User: The target is (4S)-4-hydroxy-5-phosphonooxypentane-2,3-dione isomerase.

Target sequence: MRTGTMRTLHAEFTAKPGCAEEIAERLAEYGRSVRAEPGNVIFAPNRREDDPDRFFVFEAYADEEAFQTHLAAPYGGPFNEALGPLIREPASVLTLLTPVE

Starting nanobody, numbered sequentially along the chain: QVQLVESGGGLVQAGGSLRLSCAASGRTFNINVMGWFRQAPGKEREFVAAIRRSGGKTYYADSVKGRFTISRDNAKNTVYLQMNSLKPEDTAVYYCAALTVERYDGRLRLRWYWGQGTQVTVSS

Backbone model:
Amino acid sequence: MRTGTMRTLHAEFTAKPGCAEEIAERLAEYGRSVRAEPGNVIFAPNRREDDPDRFFVFEAYADEEAFQTHLAAPYGGPFNEALGPLIREPASVLTLLTPVE
Amino acid sequence: QVQLVESGGGLVQAGGSLRLSCAASGRTFNINVMGWFRQAPGKEREFVAAIRRSGGKTYYADSVKGRFTISRDNAKNTVYLQMNSLKPEDTAVYYCAALTVERYDGRLRLRWYWGQGTQVTVSS
Repeated sequence: MRTGTMRTLHAEFTAKPGCAEEIAERLAEYGRSVRAEPGNVIFAPNRREDDPDRFFVFEAYADEEAFQTHLAAPYGGPFNEALGPLIREPASVLTLLTPVE
Repeated sequence: QVQLVESGGGLVQAGGSLRLSCAASGRTFNINVMGWFRQAPGKEREFVAAIRRSGGKTYYADSVKGRFTISRDNAKNTVYLQMNSLKPEDTAVYYCAALTVERYDGRLRLRWYWGQGTQVTVSS
């Protein structure tokens, strides 16, 4: 079912050598918390088959307020502190999307 | 970058009060959320309270609701945690945290910053 005001985005990051499995475990735990948010519609973390060190996360929130509530969530800071040393990028970069439907 | 400096920790008797301060400096205009976390010895860091820059909406862990109040002074780029009715279980190192959100080439760059921590010890 389509909504006209959904906030959609994706995040990408690349594991440092030897770190992908720890990232996957932490991301799975984080994802359980995110999907429990009343305003989260999708939180779908994936690894590329051709390069399993590369993660791609698709996210959708009911509206912009739901996304802002997500950014203020209690588990976000601790997750990102743990993630930072494990990835090649200096910080999480989010690409905002506009739903076609 | 953003730097965060906590102050106001110390030793206090159970039932007492403390007020923590966190001063932010650097590129503070990008701060989206500021808050407090705490870590007791042998335990994981846990959320305490947060306040959004836009609208000032506040969030609290269940364990501190009704006892702790987070507030901010926009002019000083400072957030405060008023801690009342303190219990020995509140003993921890308290960390200030900030989330910055920057728009960059049509994308958002998120960064979390942490202070060095301030010790709070509640004696029985």

All structures and binding effects discussed here are computed rather than measured.

The first step swaps F to S at position 29, in the binder's CDR1, where F29 has no stable contact with the target. Would the variant be preferred over the starting design?

Advisor: Yes, it is predicted to bind better and becomes the best design so far. S29 makes no lasting contact either, so the interface does not explain the gain.

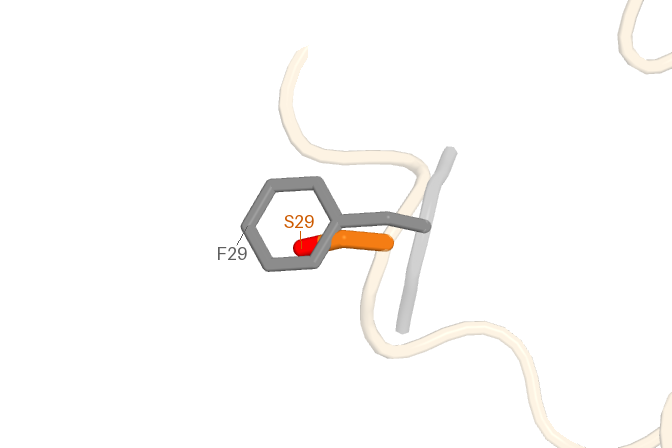
F to S at position 29, with the old side chain gray and the new one orange; target residues, blue in these close-ups, are too distant to appear. Dashes in these pictures mark polar contacts in a single prediction; the text follows the consensus of the predictions, so the two can differ.

User: Next is R to L at position 109, a CDR3 residue with no persistent target contact. Is my colleague right that this binds more poorly?

Advisor: No, predicted binding is stronger, and the swap is kept. L109 rests against target P90 and A91. Binder L110 gains a backbone hydrogen bond with target S92, though binder R107 loses target T95. Leucine probably suits this small nonpolar patch and helps settle the neighboring backbone.

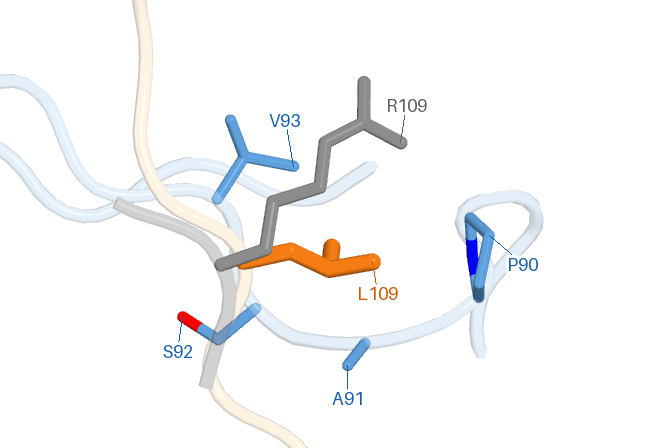
R to L at position 109, with target P90, A91, S92 and V93.

User: Besides that bond, binder L110 touches target L71 and L94. Does L to S at position 110 strengthen binding?

Advisor: No, predicted binding gets far weaker, so L110 stays. The variant cannot be placed reliably on the target. Serine is probably too small and polar to replace a leucine nestled against two others.

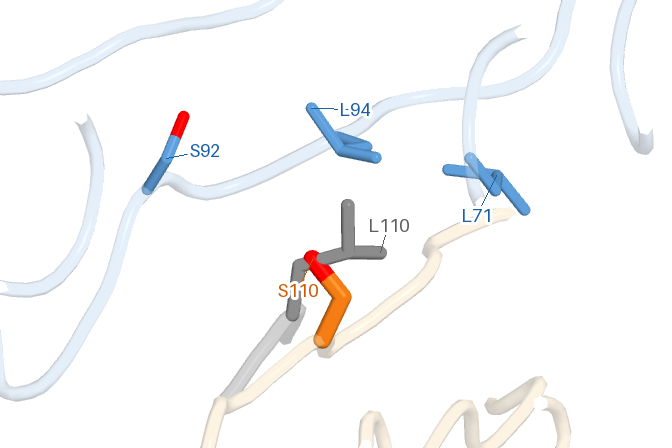
L to S at position 110, with target L71, S92 and L94.

User: In CDR3, R107 lies against target V93. Is R to M at position 107 an improvement?

Advisor: No, modelled binding is about the same, and R107 stays. M107 touches target V93 and T95. Binder G106 gains a backbone hydrogen bond with target L96, and binder L108 reaches target F67. However, binder R103 sits near the like charge of target R7, and binder R52 loses target Q68. These shifts may cancel out.

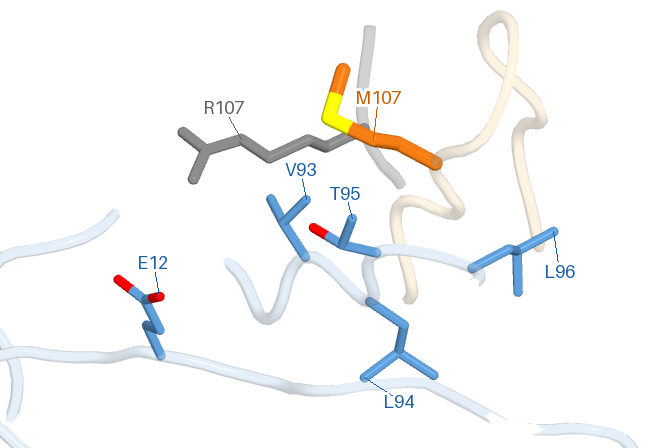
R to M at position 107, with target E12, V93, L94, T95 and L96.

User: Would L to I at position 110 be preferred, given that leucine touches target L71 and L94 and bonds to S92?

Advisor: No, the best design so far is predicted to bind far better. I110 keeps target L94 but loses L71 and the S92 backbone bond. Hydrophobicity alone seems insufficient: isoleucine branches right next to the backbone, which may spoil the fit.

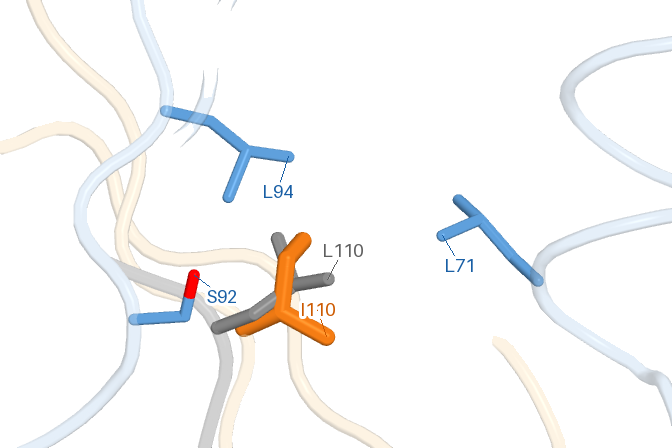
L to I at position 110, with target L71, S92 and L94.

User: My colleague expects poorer binding from V to I at position 101, where the CDR3 valine has no regular target contact. Do you agree?

Advisor: No, the computed binding is stronger, and I101 is carried forward. It grazes target L71, while binder Y104 gains contact with target P90. The extra carbon may help fill the edge of the hydrophobic patch.

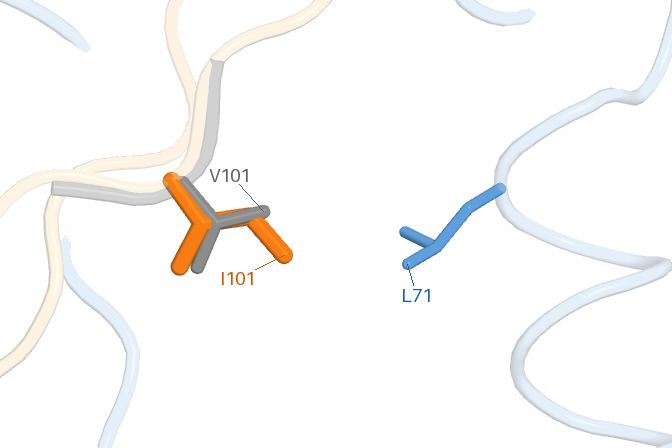
V to I at position 101, with target L71.

User: This step combines Y to K at position 59 in CDR2 with three CDR3 swaps: L to I at position 99, Y to R at position 104 and L to R at position 110. On the target, Y59 touches A72, L99 touches L71, Y104 touches P90 and V93, and L110 touches L94 and bonds to S92. Does the set strengthen binding?

Advisor: No, predicted binding is far weaker, and none is kept. No dependable binding arrangement emerges. Placing charges against nonpolar surface is a plausible cause, especially at the sensitive position 110, but no single swap can be blamed.

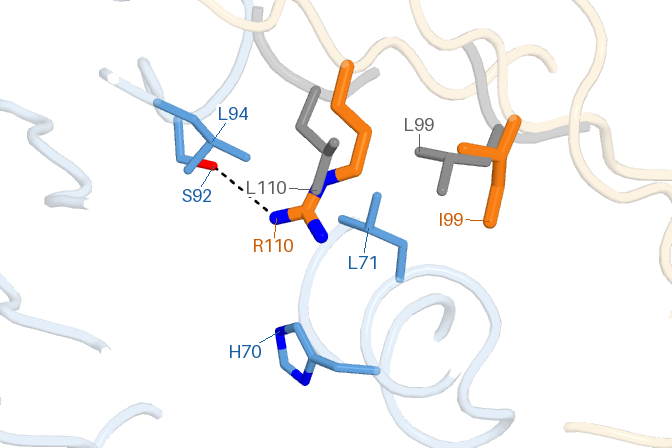
L to R at position 110 and L to I at position 99, with target H70, L71, S92 and L94.

User: Now come V to I at position 33 in CDR1, G to D at position 55 in CDR2, and T to V at position 100 and L to I at position 109 in CDR3. V33 touches target A72, L109 touches target P90 and A91, and the other two have no settled contact. Is this an improvement?

Advisor: No, it is a predicted regression, and the set is dropped. I33 adds target L71, while D55 and V100 stay unengaged. I109 only brushes target A91, S92 and V93, and binder R111 loses A91. Looser CDR3 packing may be responsible, though the swaps are not separated here.

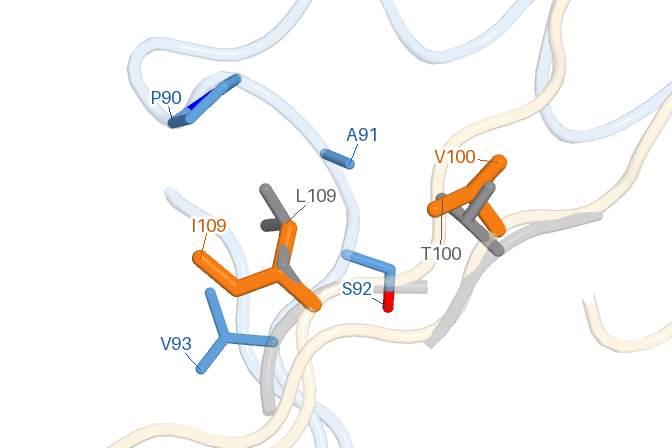
L to I at position 109 and T to V at position 100, with target P90, A91, S92 and V93.

User: Binder Y59 leans on target A72. Would Y to F at position 59 be preferred?

Advisor: No, the prediction favors tyrosine, which stays. F59 still touches target A72, so the contacts leave the loss unexplained, although the missing hydroxyl presumably matters.

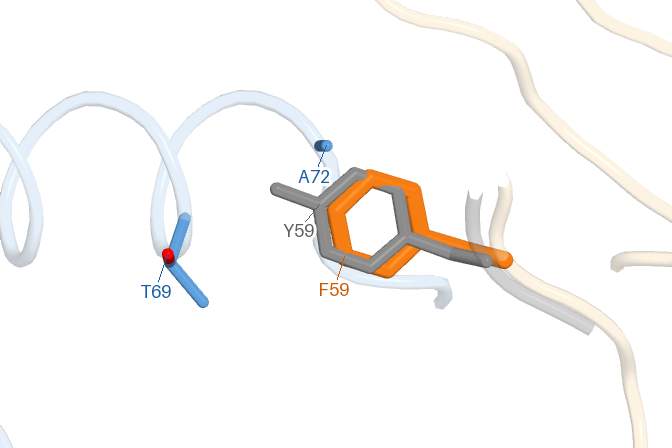
Y to F at position 59, with target T69 and A72.

User: W112, in CDR3, covers target G76, G77 and N80. Does W to Q at position 112 bind more poorly, as my colleague thinks?

Advisor: No, predicted binding is comparable, and W112 remains in the best design so far. Q112 loses target G76 but retains G77 and N80. A polar amide may suit this stretch of helix well enough to offset the lost ring.

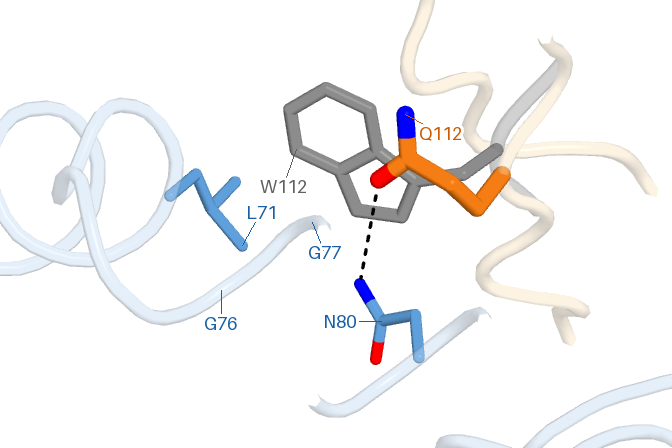
W to Q at position 112, with target L71, G76, G77 and N80.

User: Binder L109 sits on target P90 and A91. Does L to T at position 109 strengthen binding?

Advisor: No, modelled binding gets far weaker, so leucine stays. T109 only skims target A91 and S92, and binder L110 loses its backbone bond to S92. Short, polar threonine probably cannot hold this segment against the target loop.

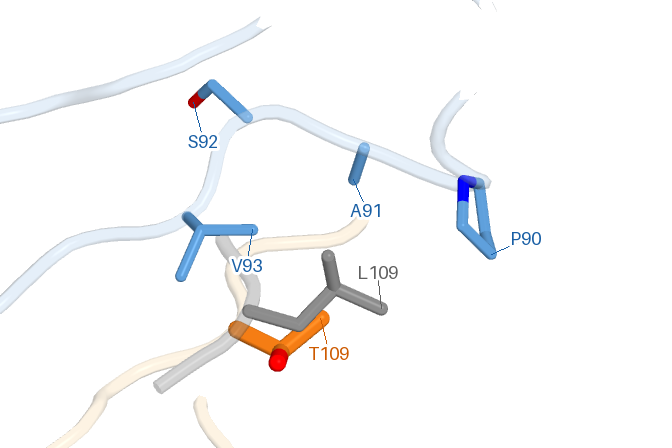
L to T at position 109, with target P90, A91, S92 and V93.

User: In the best design so far, R107 touches target V93 and also forms a salt bridge with target E12. Is R to H at position 107 an improvement?

Advisor: No, a regression is predicted, and R107 stays. H107 keeps target V93 and hydrogen-bonds to T95, but the salt bridge is gone. Since uncharged methionine was tolerated, length and flexibility may matter more here than charge.

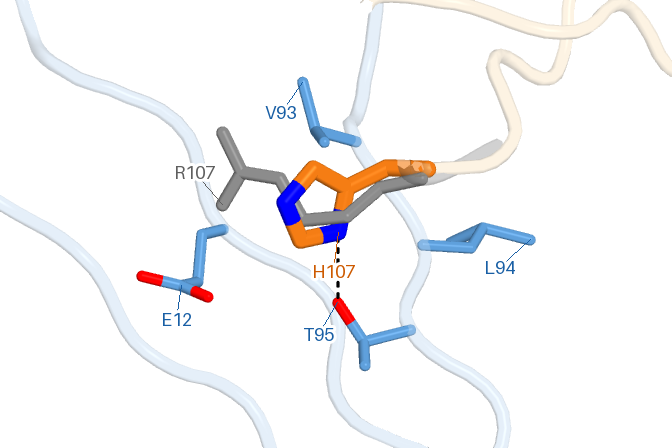
R to H at position 107, with target E12, V93, L94 and T95.

User: Would W to F at position 112 be preferred over the tryptophan that spans target G76, G77 and N80?

Advisor: No, the best design so far has better predicted binding. F112 keeps both target glycines but loses N80. Tryptophan and glutamine both reach N80, suggesting that this contact counts for more than an aromatic ring.

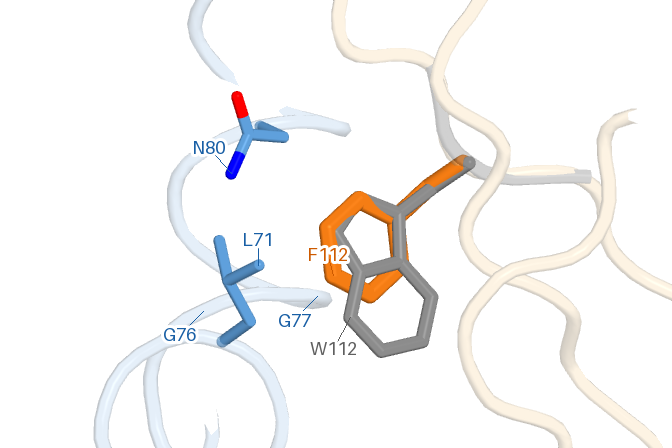
W to F at position 112, with target L71, G76, G77 and N80.

User: Next are N to G at position 32 in CDR1 and, in CDR3, R to L at position 107, L to P at position 108 and L to T at position 109. On the target, N32 hydrogen-bonds to Q68, R107 meets E12 and V93, L108 touches L96 and bonds to L94 backbone to backbone, and L109 touches P90 and A91. Is my colleague right to expect poorer binding?

Advisor: Yes, predicted binding is far poorer, and all four are discarded. The complex has no trustworthy modelled arrangement. T109 was already damaging alone, and proline lacks a backbone NH, so P108 may also disrupt pairing with the target strand.

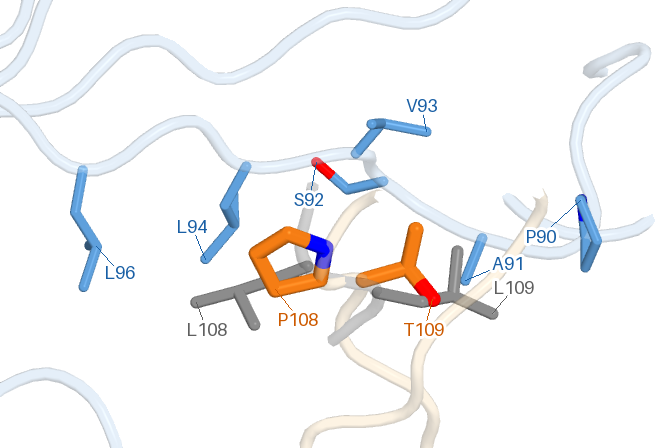
L to P at position 108 and L to T at position 109, laid onto the earlier design's pose, with target P90, A91, S92, V93, L94 and L96.

User: Does N to Y at position 32, replacing the binder residue that hydrogen-bonds to target Q68, strengthen binding?

Advisor: No, computed binding is far weaker, and N32 stays. Y32 loses the hydrogen bond and makes only glancing contact with target Q68 and L71. The ring is probably too bulky for a spot suited to a small polar group.

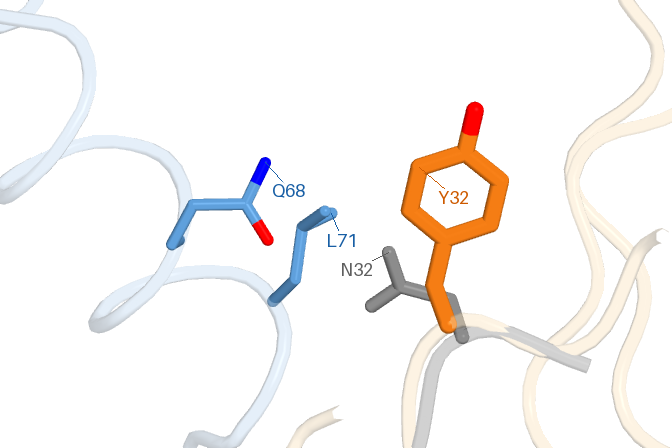
N to Y at position 32, with target Q68 and L71.

User: Is L to I at position 109, on its own, an improvement over the leucine against target P90 and A91?

Advisor: No, it is a predicted regression, so L109 stays. I109 keeps both contacts, but binder R111 loses target A91, as in the earlier set containing this swap. Isoleucine and threonine both branch beside the backbone, which may fit poorly here.

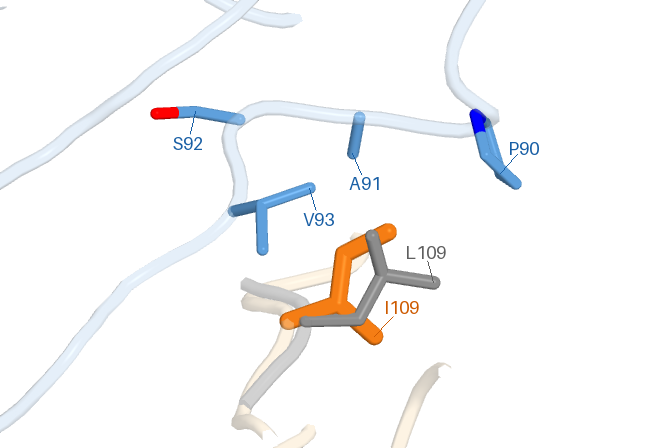
L to I at position 109, with target P90, A91, S92 and V93.

User: This step joins R to T at position 52, R to W at position 53 and G to D at position 55, all in CDR2, with W to Q at position 112. R52 forms a salt bridge with target E65 and touches Q68, R53 and G55 have no lasting contacts, and W112 covers target G76, G77 and N80. Would this variant be preferred?

Advisor: Yes, it is predicted to bind better, and all four are kept. T52 retains target Q68 without the salt bridge, W53 stays unengaged, and D55 lies near the like charge of target E65. Q112 touches and hydrogen-bonds to target N80. Binder N32 and V33 gain target L71, and binder Y59 hydrogen-bonds to target T69, while binder Y104 loses target P90 and V93. Closer seating on the helix may outweigh the less favorable charges. Q112 alone made little difference, and no individual swap can take the credit.

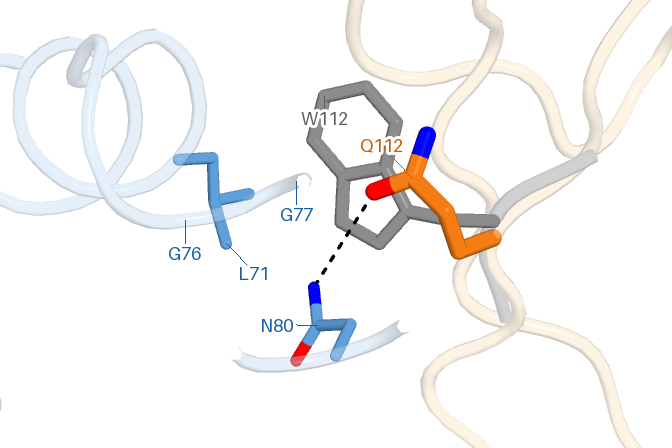
W to Q at position 112, with target L71, G76, G77 and N80.

User: Which design is best overall?

Advisor: That last variant, which carries S29, T52, W53, D55, I101, L109 and Q112. It is predicted to bind far better than the start, with a confidently modelled interface.

Final sequence: QVQLVESGGGLVQAGGSLRLSCAASGRTSNINVMGWFRQAPGKEREFVAAITWSDGKTYYADSVKGRFTISRDNAKNTVYLQMNSLKPEDTAVYYCAALTIERYDGRLLLRQYWGQGTQVTVSS

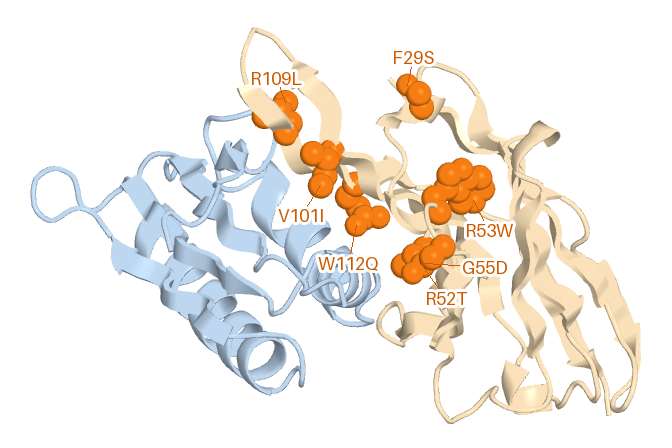
The whole final complex, with the target pale blue, the binder pale orange and side chains that differ from the start as orange spheres.

User: What does this target want from a binder?

Advisor: The predictions favor a CDR3 lying along target residues 90 to 96, with backbone bonds from binder L108 to target L94 and from binder L110 to target S92. Leucine is the favored side chain tried at binder positions 109 and 110. Binder L99 and I101 add hydrophobic contact with target L71, F67 and L94, while position 107 appears to suit a long, flexible residue.

Along the target's helices, they favor small, polar binder N32 against Q68, binder Y59 with its hydroxyl near T69, and glutamine or tryptophan at binder position 112 to reach N80. Binder K57 pairs with target E65, and framework F37, F47 and W114 cover target P78, P74, G77 and E81, though these go untested.

The predictions disfavor isoleucine or small polar residues at binder positions 109 and 110, tyrosine at 32, histidine at 107, and phenylalanine at 59 or 112. Proline at 108 and new charges against the hydrophobic patch also look risky, although that evidence comes only from combined swaps.